The starting design was a 93-residue minibinder modelled against a PA2169 family four-helix-bundle protein from Pontixanthobacter gangjinensis. Every structure and every effect on binding described here came from computation, not experiment.

Target sequence: MTLKSLADTTFDSVKGYRQASEKAISPKLKQTLAQCADKREATLASLNSELGRIGCDQADGTVAGSAHQMWAEITGLFENGDENAVERVEEGEDYIAEKFETVLKNCDFDAQSKQIVQSAFAEIQAGERLSNQLEEQYD

Starting binder: SARHEEFQRLYSAKAEKLKVIWEEALKEAREEGDADVFEDIFFFLKMAGRIALKHGLDAELVIEQFELVAEYSRDPDMAEEAREAARELRASQ

Modelled complex:
Amino acid sequence: MTLKSLADTTFDSVKGYRQASEKAISPKLKQTLAQCADKREATLASLNSELGRIGCDQADGTVAGSAHQMWAEITGLFENGDENAVERVEEGEDYIAEKFETVLKNCDFDAQSKQIVQSAFAEIQAGERLSNQLEEQYD
Amino acid sequence: SARHEEFQRLYSAKAEKLKVIWEEALKEAREEGDADVFEDIFFFLKMAGRIALKHGLDAELVIEQFELVAEYSRDPDMAEEAREAARELRASQ
Repeated sequence: MTLKSLADTTFDSVKGYRQASEKAISPKLKQTLAQCADKREATLASLNSELGRIGCDQADGTVAGSAHQMWAEITGLFENGDENAVERVEEGEDYIAEKFETVLKNCDFDAQSKQIVQSAFAEIQAGERLSNQLEEQYD
Repeated sequence: SARHEEFQRLYSAKAEKLKVIWEEALKEAREEGDADVFEDIFFFLKMAGRIALKHGLDAELVIEQFELVAEYSRDPDMAEEAREAARELRASQ
């Protein structure tokens, strides 16, 4: 279930951005992370629509994503809220970008699914670049 | 200090809860042949171990989770990676 796996990880990343926005201290950072969450949610909706077209279940996240959220609470004990938020987001963005890249290289999709996954990957790559910039700014 | 000891207790409590969740997930993934769960958990444990070392936290519960990944995996390469990660984390602590 390759498309489902990508969508589940995307689901986790939406929750990750929402959590990071909630935990951030700077109002500008909160707003930026919330906007990232909104963009990623639109990407998730696109993946979920394609899952529906091919008769697959909607995304519902992964066990690792739930654990990553709990881990963000732990690391928040040692880092300020802005630093913790951007580091956790950058970690998640690196993971999802690598997952999309690997799947696109190694798995076959029909033309419509491939187009949707490539479009999602483009949004994820933009998020990855932004998360790196944020980590540098708030580190 | 008392502040560091409080943080260590909170960390240990959450890590113990994660161990239960992971073991259940790993058992289920093994029975279903779901390699993605193993890769996702392995990725997370690498990050958790790095963070534990960065902050001087007791990484034993993370090490135990790497060992569970190795125990439950039916992929010899994943199992060896997990055992190696556990050994490296233990040596770094």

The binder laid two helices against the target. Along helix 1, Phe7, Leu10, Tyr11, Leu18, Trp22 and Ala25 followed a largely nonpolar strip running from target Phe78 to Val63, while Lys14 paired with target Glu73. From helix 2, Phe44, Ala48 and Ile51 gathered around target Trp71. Polar contacts lay toward either end of that helix, where Asp36 and Asp40 reached target Ser5, Tyr95 and Lys99, and Lys54 met target Glu79 and Glu87. Each round mutated the current lead, initially this design.

Round 1 combined Phe43Val in helix 2 with Leu57Phe in the following loop, and of the two designs, the current lead was the better predicted binder. Phe43 had rested on target Tyr95 and Leu57 on target Phe78. The variant could not be placed reliably on the target, so neither the smaller side chain nor the bulkier one could be singled out.

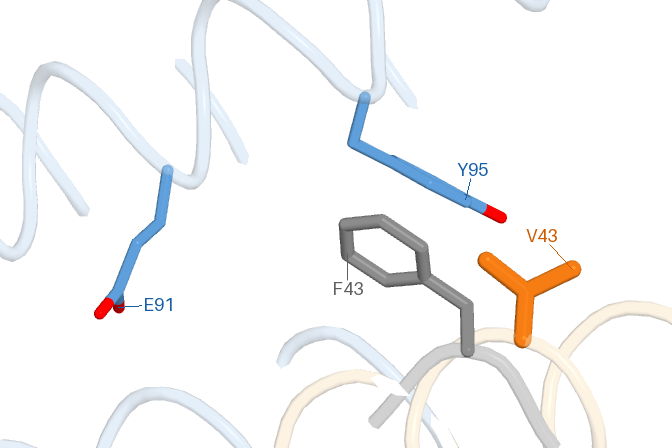
Phe43Val near target Glu91 and Tyr95, with the old side chain in gray, the new one in orange and target residues in blue. These views use one predicted model apiece and draw its polar contacts as dashes; the discussion ignores those that don't recur across predictions.

In round 2, swapping in Trp22Phe and Asp36His left a far stronger predicted binder, which became the current lead. On helix 1, the smaller ring kept target Val63 and Ala67 but let go of Ala64. On helix 2, His36 traded a hydrogen bond to target Ser5 for packing against Ser5 and Lys99. Binder Arg3 also reached target Phe78, and binder Ile41 met target Val63. The helices may have seated better overall, though the credit belonged to the pair.

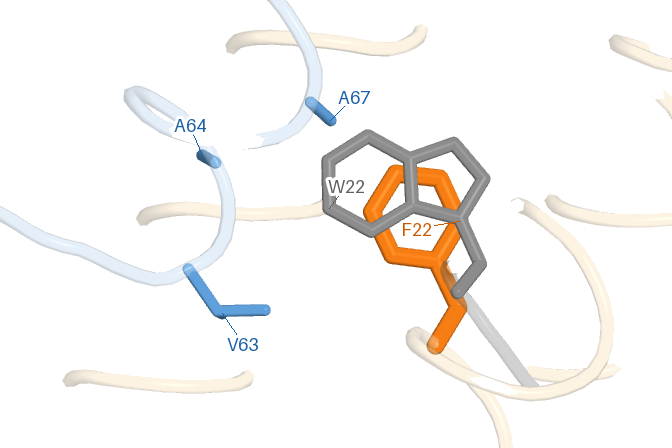
Trp22Phe beside target Val63, Ala64 and Ala67.

Round 3 tried His55Lys at the end of helix 2, and predicted affinity fell steeply. The histidine had lain against target Phe78 and Glu79, hydrogen bonding to the latter. Lysine made a salt bridge to Glu79 but gave up the packing, and binder Lys54 lost its bridge to target Glu87. The new charge pair was apparently a poor exchange.

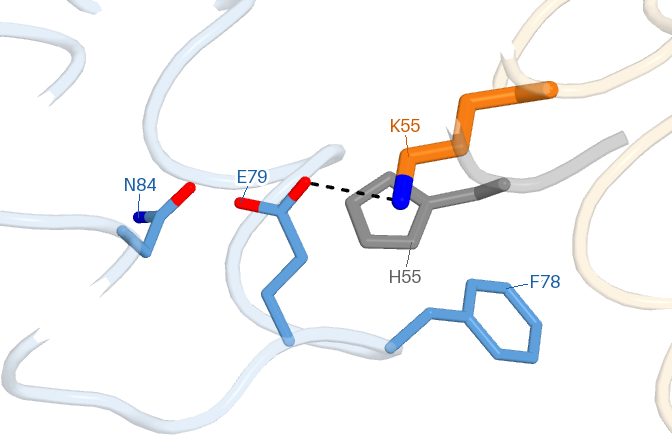
His55Lys with target Phe78, Glu79 and Asn84.

Round 4 put His55Arg at the same site, which badly impaired modelled binding. Arginine kept both packing contacts and formed a salt bridge with target Glu79, although binder Arg3 came off target Phe78. Lost packing at position 55 therefore could not explain both results; perhaps a compact ring fitted better than either long, flexible cation.

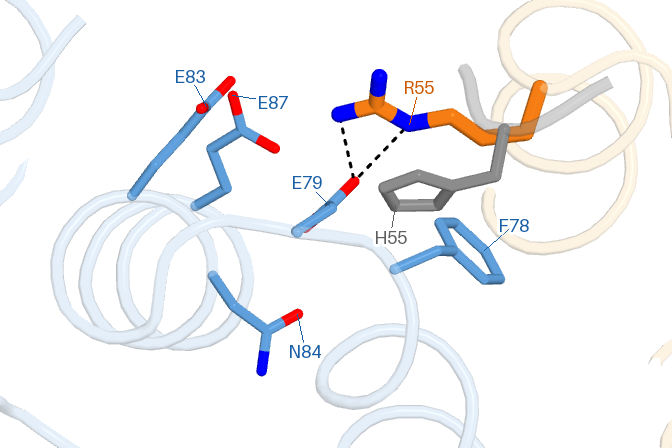
His55Arg among target Phe78, Glu79, Glu83, Asn84 and Glu87.

With His36Asp and Phe43Leu in round 5, the complex was predicted to hold far less tightly than the current lead's. His36 had touched target Ser5 and Lys99, and Phe43 had covered target Glu91 and Tyr95. With both rings gone from helix 2, no dependable binding arrangement emerged, leaving no new contacts to interpret.

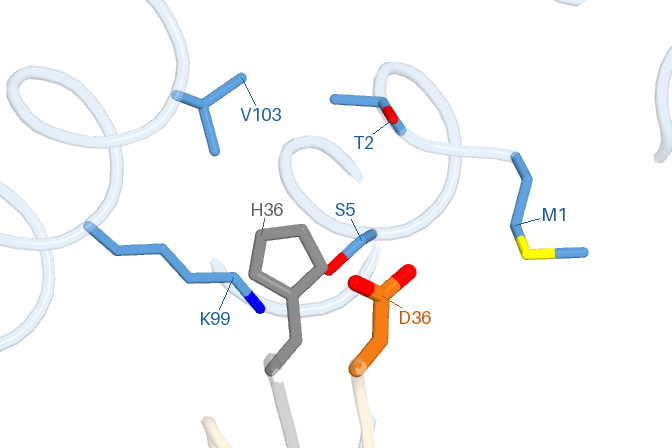
His36Asp near target Thr2, Ser5 and Lys99.

Round 6 paired Glu39Tyr with Met47Gln, both in helix 2, and the current lead was by far the better computed binder. Tyr39 packed on target Tyr95 in place of a backbone hydrogen bond, and binder Asp40 lost its own backbone bond to that residue. Gln47 lay against target Glu91, where methionine had touched His68. A polar amide may have suited this spot less well, but the two mutations were not separated.

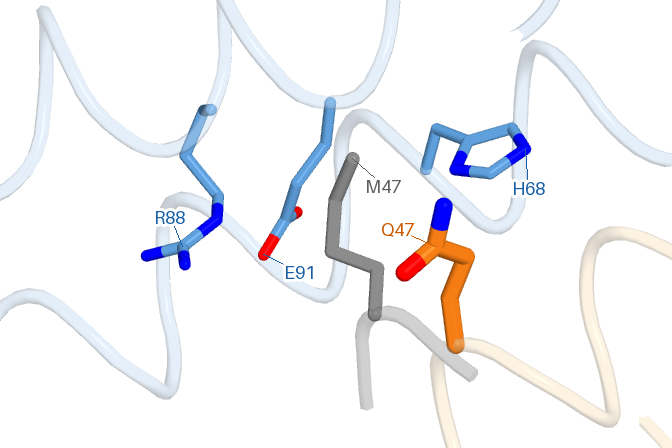
Met47Gln with target His68, Arg88 and Glu91.

Introducing Phe22Leu and Arg50Glu in round 7 made a much weaker binder in the prediction. Leucine only grazed target Val63 and Ala67, which the phenyl ring had covered. On helix 2, Arg50 had formed a salt bridge with target Glu91, whereas glutamate, now of the same charge, found no lasting partner. Either loss could have mattered.

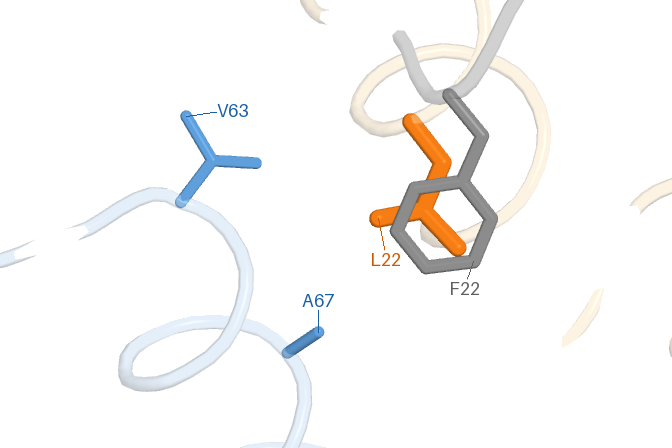
Phe22Leu beside target Val63 and Ala67.

After His4Pro and Asp40Tyr in round 8, computed affinity dropped sharply. His4, early in helix 1, had only brushed target Phe78, and proline made no stable contact. Asp40 had hydrogen bonded to target Tyr95 and paired with Lys99; tyrosine instead bonded to target His68 and packed against His68 and Tyr95. The whole binder shifted, with its Tyr11 leaving target Trp71 for Phe78. The bulky ring may have forced this move, though proline could also have disturbed its helix.

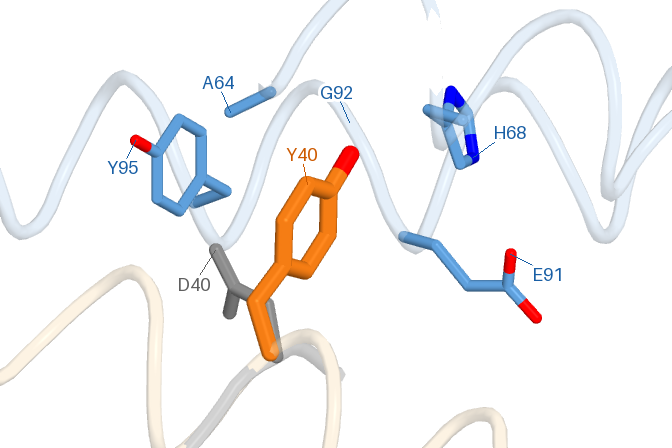
Asp40Tyr near target His68 and Tyr95, with the old binder laid onto the new pose.

Round 9 brought Leu10Arg and Ala25Gly into helix 1, and together they severely impaired predicted binding. Leu10 had lightly touched target Ile74 and Leu77, and arginine packed on Leu77. Glycine kept only a trace of alanine's contact with target Val63. A charge beside a nonpolar patch and a residue that loosens helices were both plausible costs.

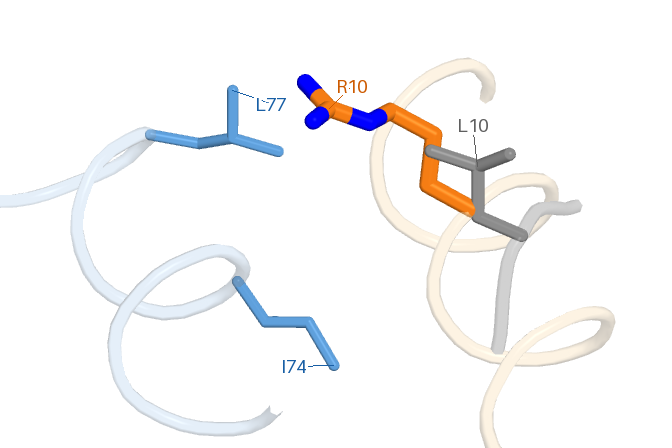
Leu10Arg next to target Ile74 and Leu77.

The round 10 variant, carrying Phe7Met and Phe43Leu, was modelled as binding far less tightly than the current lead. Phe7 had lain on target Ile74 and Phe78, while methionine touched Leu77 and Phe78. Leu43 kept target Tyr95 but lost Glu91. Both replacements were hydrophobic, suggesting that a broad aromatic face mattered at one site or both.

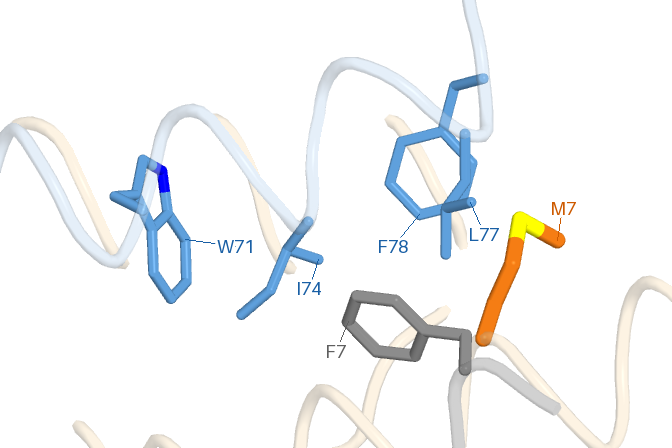
Phe7Met with target Trp71, Ile74, Leu77 and Phe78.

Round 11 tested Asp40Gly alone, and neither it nor the current lead was clearly the better predicted binder. Glycine gave up the hydrogen bonds to target Tyr95 and the salt bridge to Lys99, barely reaching Ala64 and Tyr95. Binder His36 gained a hydrogen bond to target Lys99, perhaps compensating. Aspartate was retained, but its many contacts seemed dispensable, which hinted that any harm from tyrosine here had come from bulk.

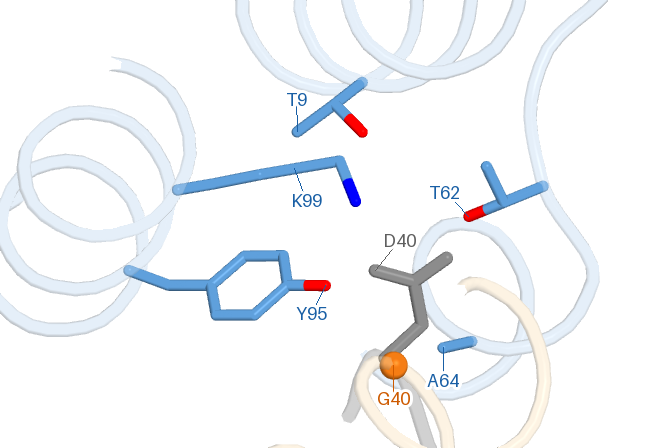
Asp40Gly near target Ala64, Tyr95 and Lys99.

Swapping in Phe7Asp in round 12 left a far weaker computed binder. Aspartate still touched target Phe78 and met Leu77 instead of Ile74. Proximity counted for little here, presumably because a carboxylate must shed water to sit against nonpolar side chains and gains no polar partner in return. This time the loss could be assigned to position 7 alone.

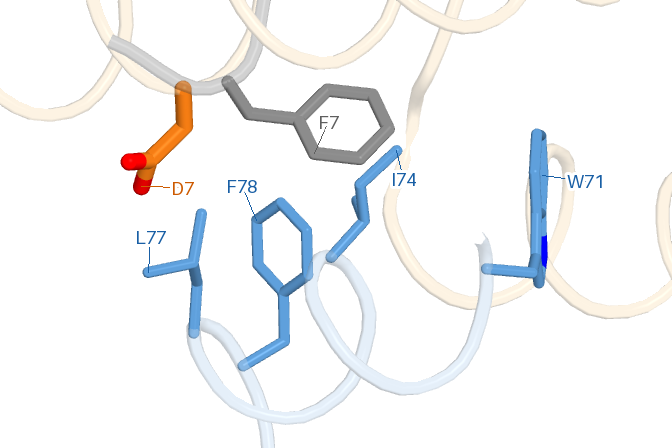
Phe7Asp beside target Ile74, Leu77 and Phe78.

Following His4Met and Ile51Lys in round 13, predicted affinity decreased. Met4 lost the histidine's glancing contact with target Phe78. Ile51, in helix 2, had packed against target Thr75, Glu79 and Arg88; lysine lay on Trp71 and formed salt bridges with Glu87 and Glu91. If position 51 was responsible, those bridges did not repay the loss of a branched hydrophobic side chain.

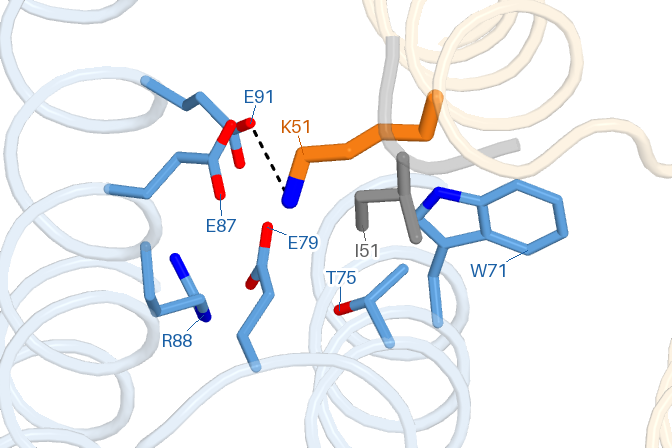
Ile51Lys among target Trp71, Thr75, Glu87 and Glu91.

Round 14 returned to the end of helix 2 with His55Glu, which impaired modelled binding. Glutamate stayed on target Phe78 but replaced the hydrogen bond to Glu79 with a close approach of like charges. Curiously, this cost less than lysine or arginine had, so charge alone was no explanation. All three results fitted a preference for histidine's shape and hydrogen bonding.

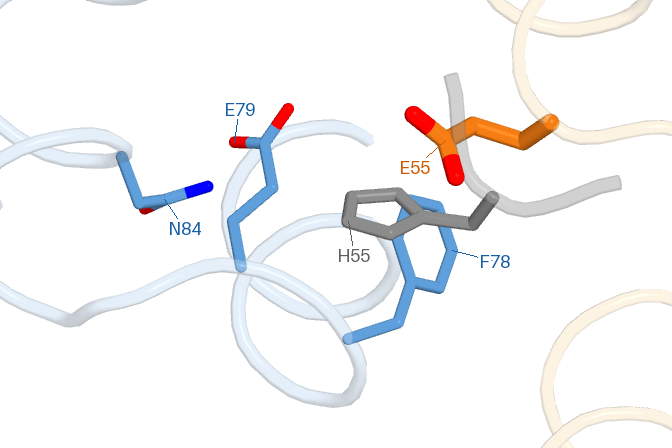
His55Glu with target Phe78, Glu79 and Asn84.

In round 15, the Ile41Met complex was predicted to be less tight than the current lead's. Both side chains reached from helix 2 to target Val63, so the local contacts did not explain the difference. Farther off, binder Lys17 left target Met70 and binder His55 lost its hydrogen bond to target Glu79, possibly reflecting a subtle change in seating.

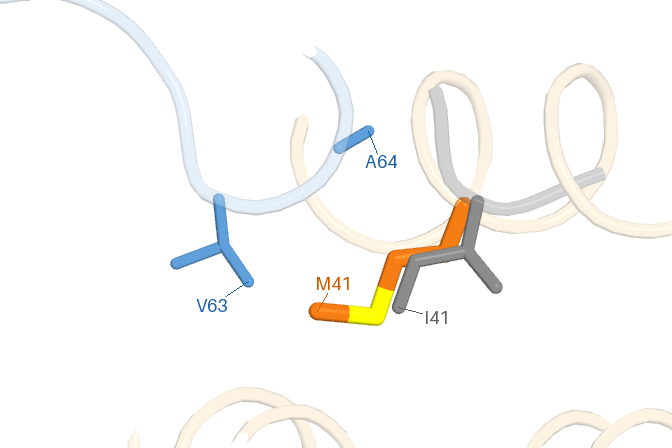
Ile41Met beside target Val63 and Ala64.

Round 16 made Val37Ile in helix 2, and the prediction favored neither design, so valine stayed. It had only skimmed target Val63, and isoleucine made no persistent contact. A conservative change at the margin of the interface apparently had little to gain or lose.

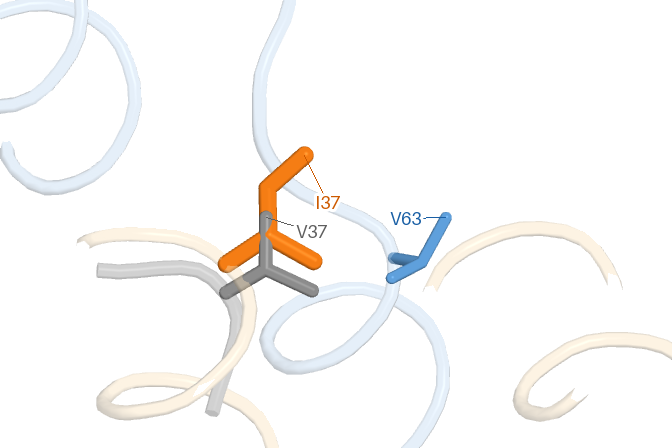
Val37Ile near target Val63.

Swapping in Lys14Leu in round 17 gave a stronger predicted binder, and this became the current lead. Lysine, midway along helix 1, had paired with target Glu73 and touched Ile74. Leucine gave up the salt bridge but nestled against target Met70, Trp71 and Ile74, while binder Lys17 came off Met70. Covering this hydrophobic cluster was probably worth more than an ion pair competing with water.

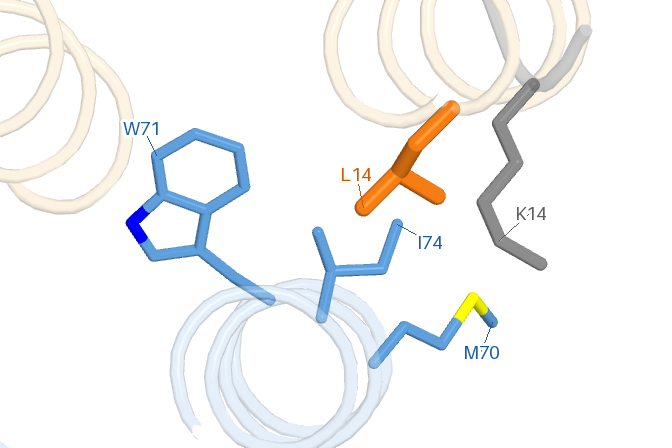
Lys14Leu against target Met70, Trp71 and Ile74, with the old binder laid onto the new pose.

With Leu18Val in round 18, computed affinity held about level, and the mutation was not carried forward. Either residue reached from helix 1 to target Ala67. Binder Ile21 and Phe22 picked up target Val63 and Ala64 respectively, while binder Phe7 lost target Thr75, suggesting that small adjustments absorbed the shorter side chain.

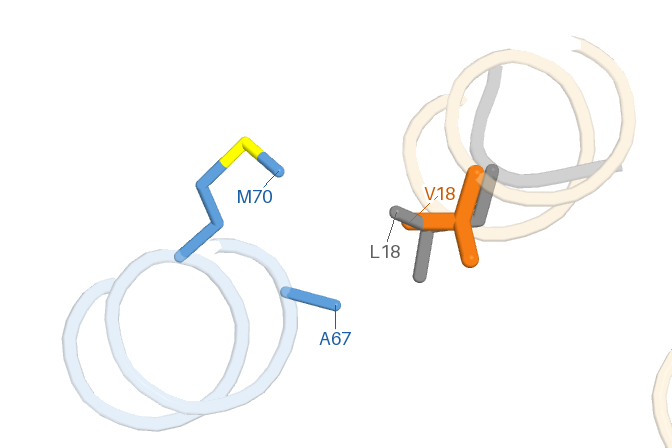
Leu18Val beside target Ala67 and Met70.

Round 19 combined Phe7Leu with His36Asp, which impaired predicted binding. Phe7 now spanned target Ile74, Thr75 and Phe78, and leucine kept only Phe78. His36 had hydrogen bonded to target Thr2 and packed on Thr2 and Ser5, whereas aspartate engaged Ser5 alone. Both sites covered less of the target, and the cost could not be divided between them.

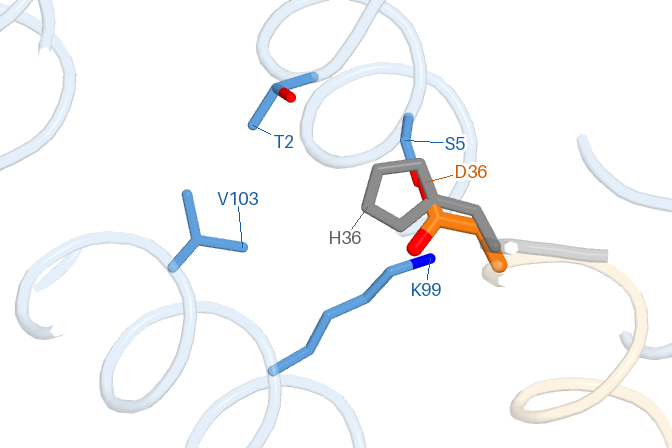
His36Asp with target Thr2, Ser5, Lys99 and Val103.

The best design overall was the round 17 lead, carrying Lys14Leu, Trp22Phe and Asp36His. It was predicted to bind far better than the start, with a confidently modelled interface.

Final binder: SARHEEFQRLYSALAEKLKVIFEEALKEAREEGDAHVFEDIFFFLKMAGRIALKHGLDAELVIEQFELVAEYSRDPDMAEEAREAARELRASQ

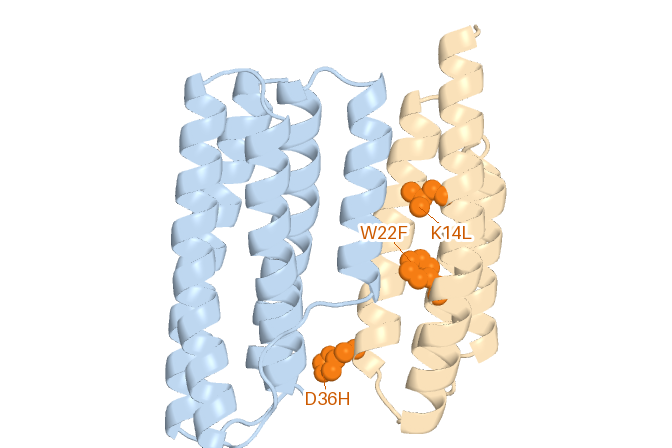
The whole final complex, with the target in pale blue, the binder in pale orange and side chains that differ from the start as orange spheres.

For this target, the predictions favored hydrophobic coverage of the strip from Val63 to Phe78. On binder helix 1, that meant phenylalanine at 7 over target Ile74 and Phe78, leucine at 14 against target Met70, Trp71 and Ile74, and a modest aliphatic residue at 18. Phe22 over target Val63 and Ala67 was favored together with His36 near target Thr2 and Ser5. On helix 2, isoleucine was preferred at 41, and histidine at 55 beside target Glu79. Phe43 on target Tyr95, Met47 and Ile51 looked worth keeping, though each was changed only alongside another mutation. Binder Tyr11 and Phe44 on target Trp71, and Lys54 among the target's glutamates, also formed part of the interface but were never varied.

The predictions argued against a carboxylate at binder position 7, lysine, arginine or glutamate at 55 and, less certainly, smaller replacements for the interface phenylalanines or a bulky residue at 40. Salt bridges were a poor guide, since adding them at 51 or 55 accompanied weaker computed binding, while losing one was harmless at 40 and came with a gain at 14. The models favored well-fitted nonpolar and ring-shaped side chains over additional charge pairs.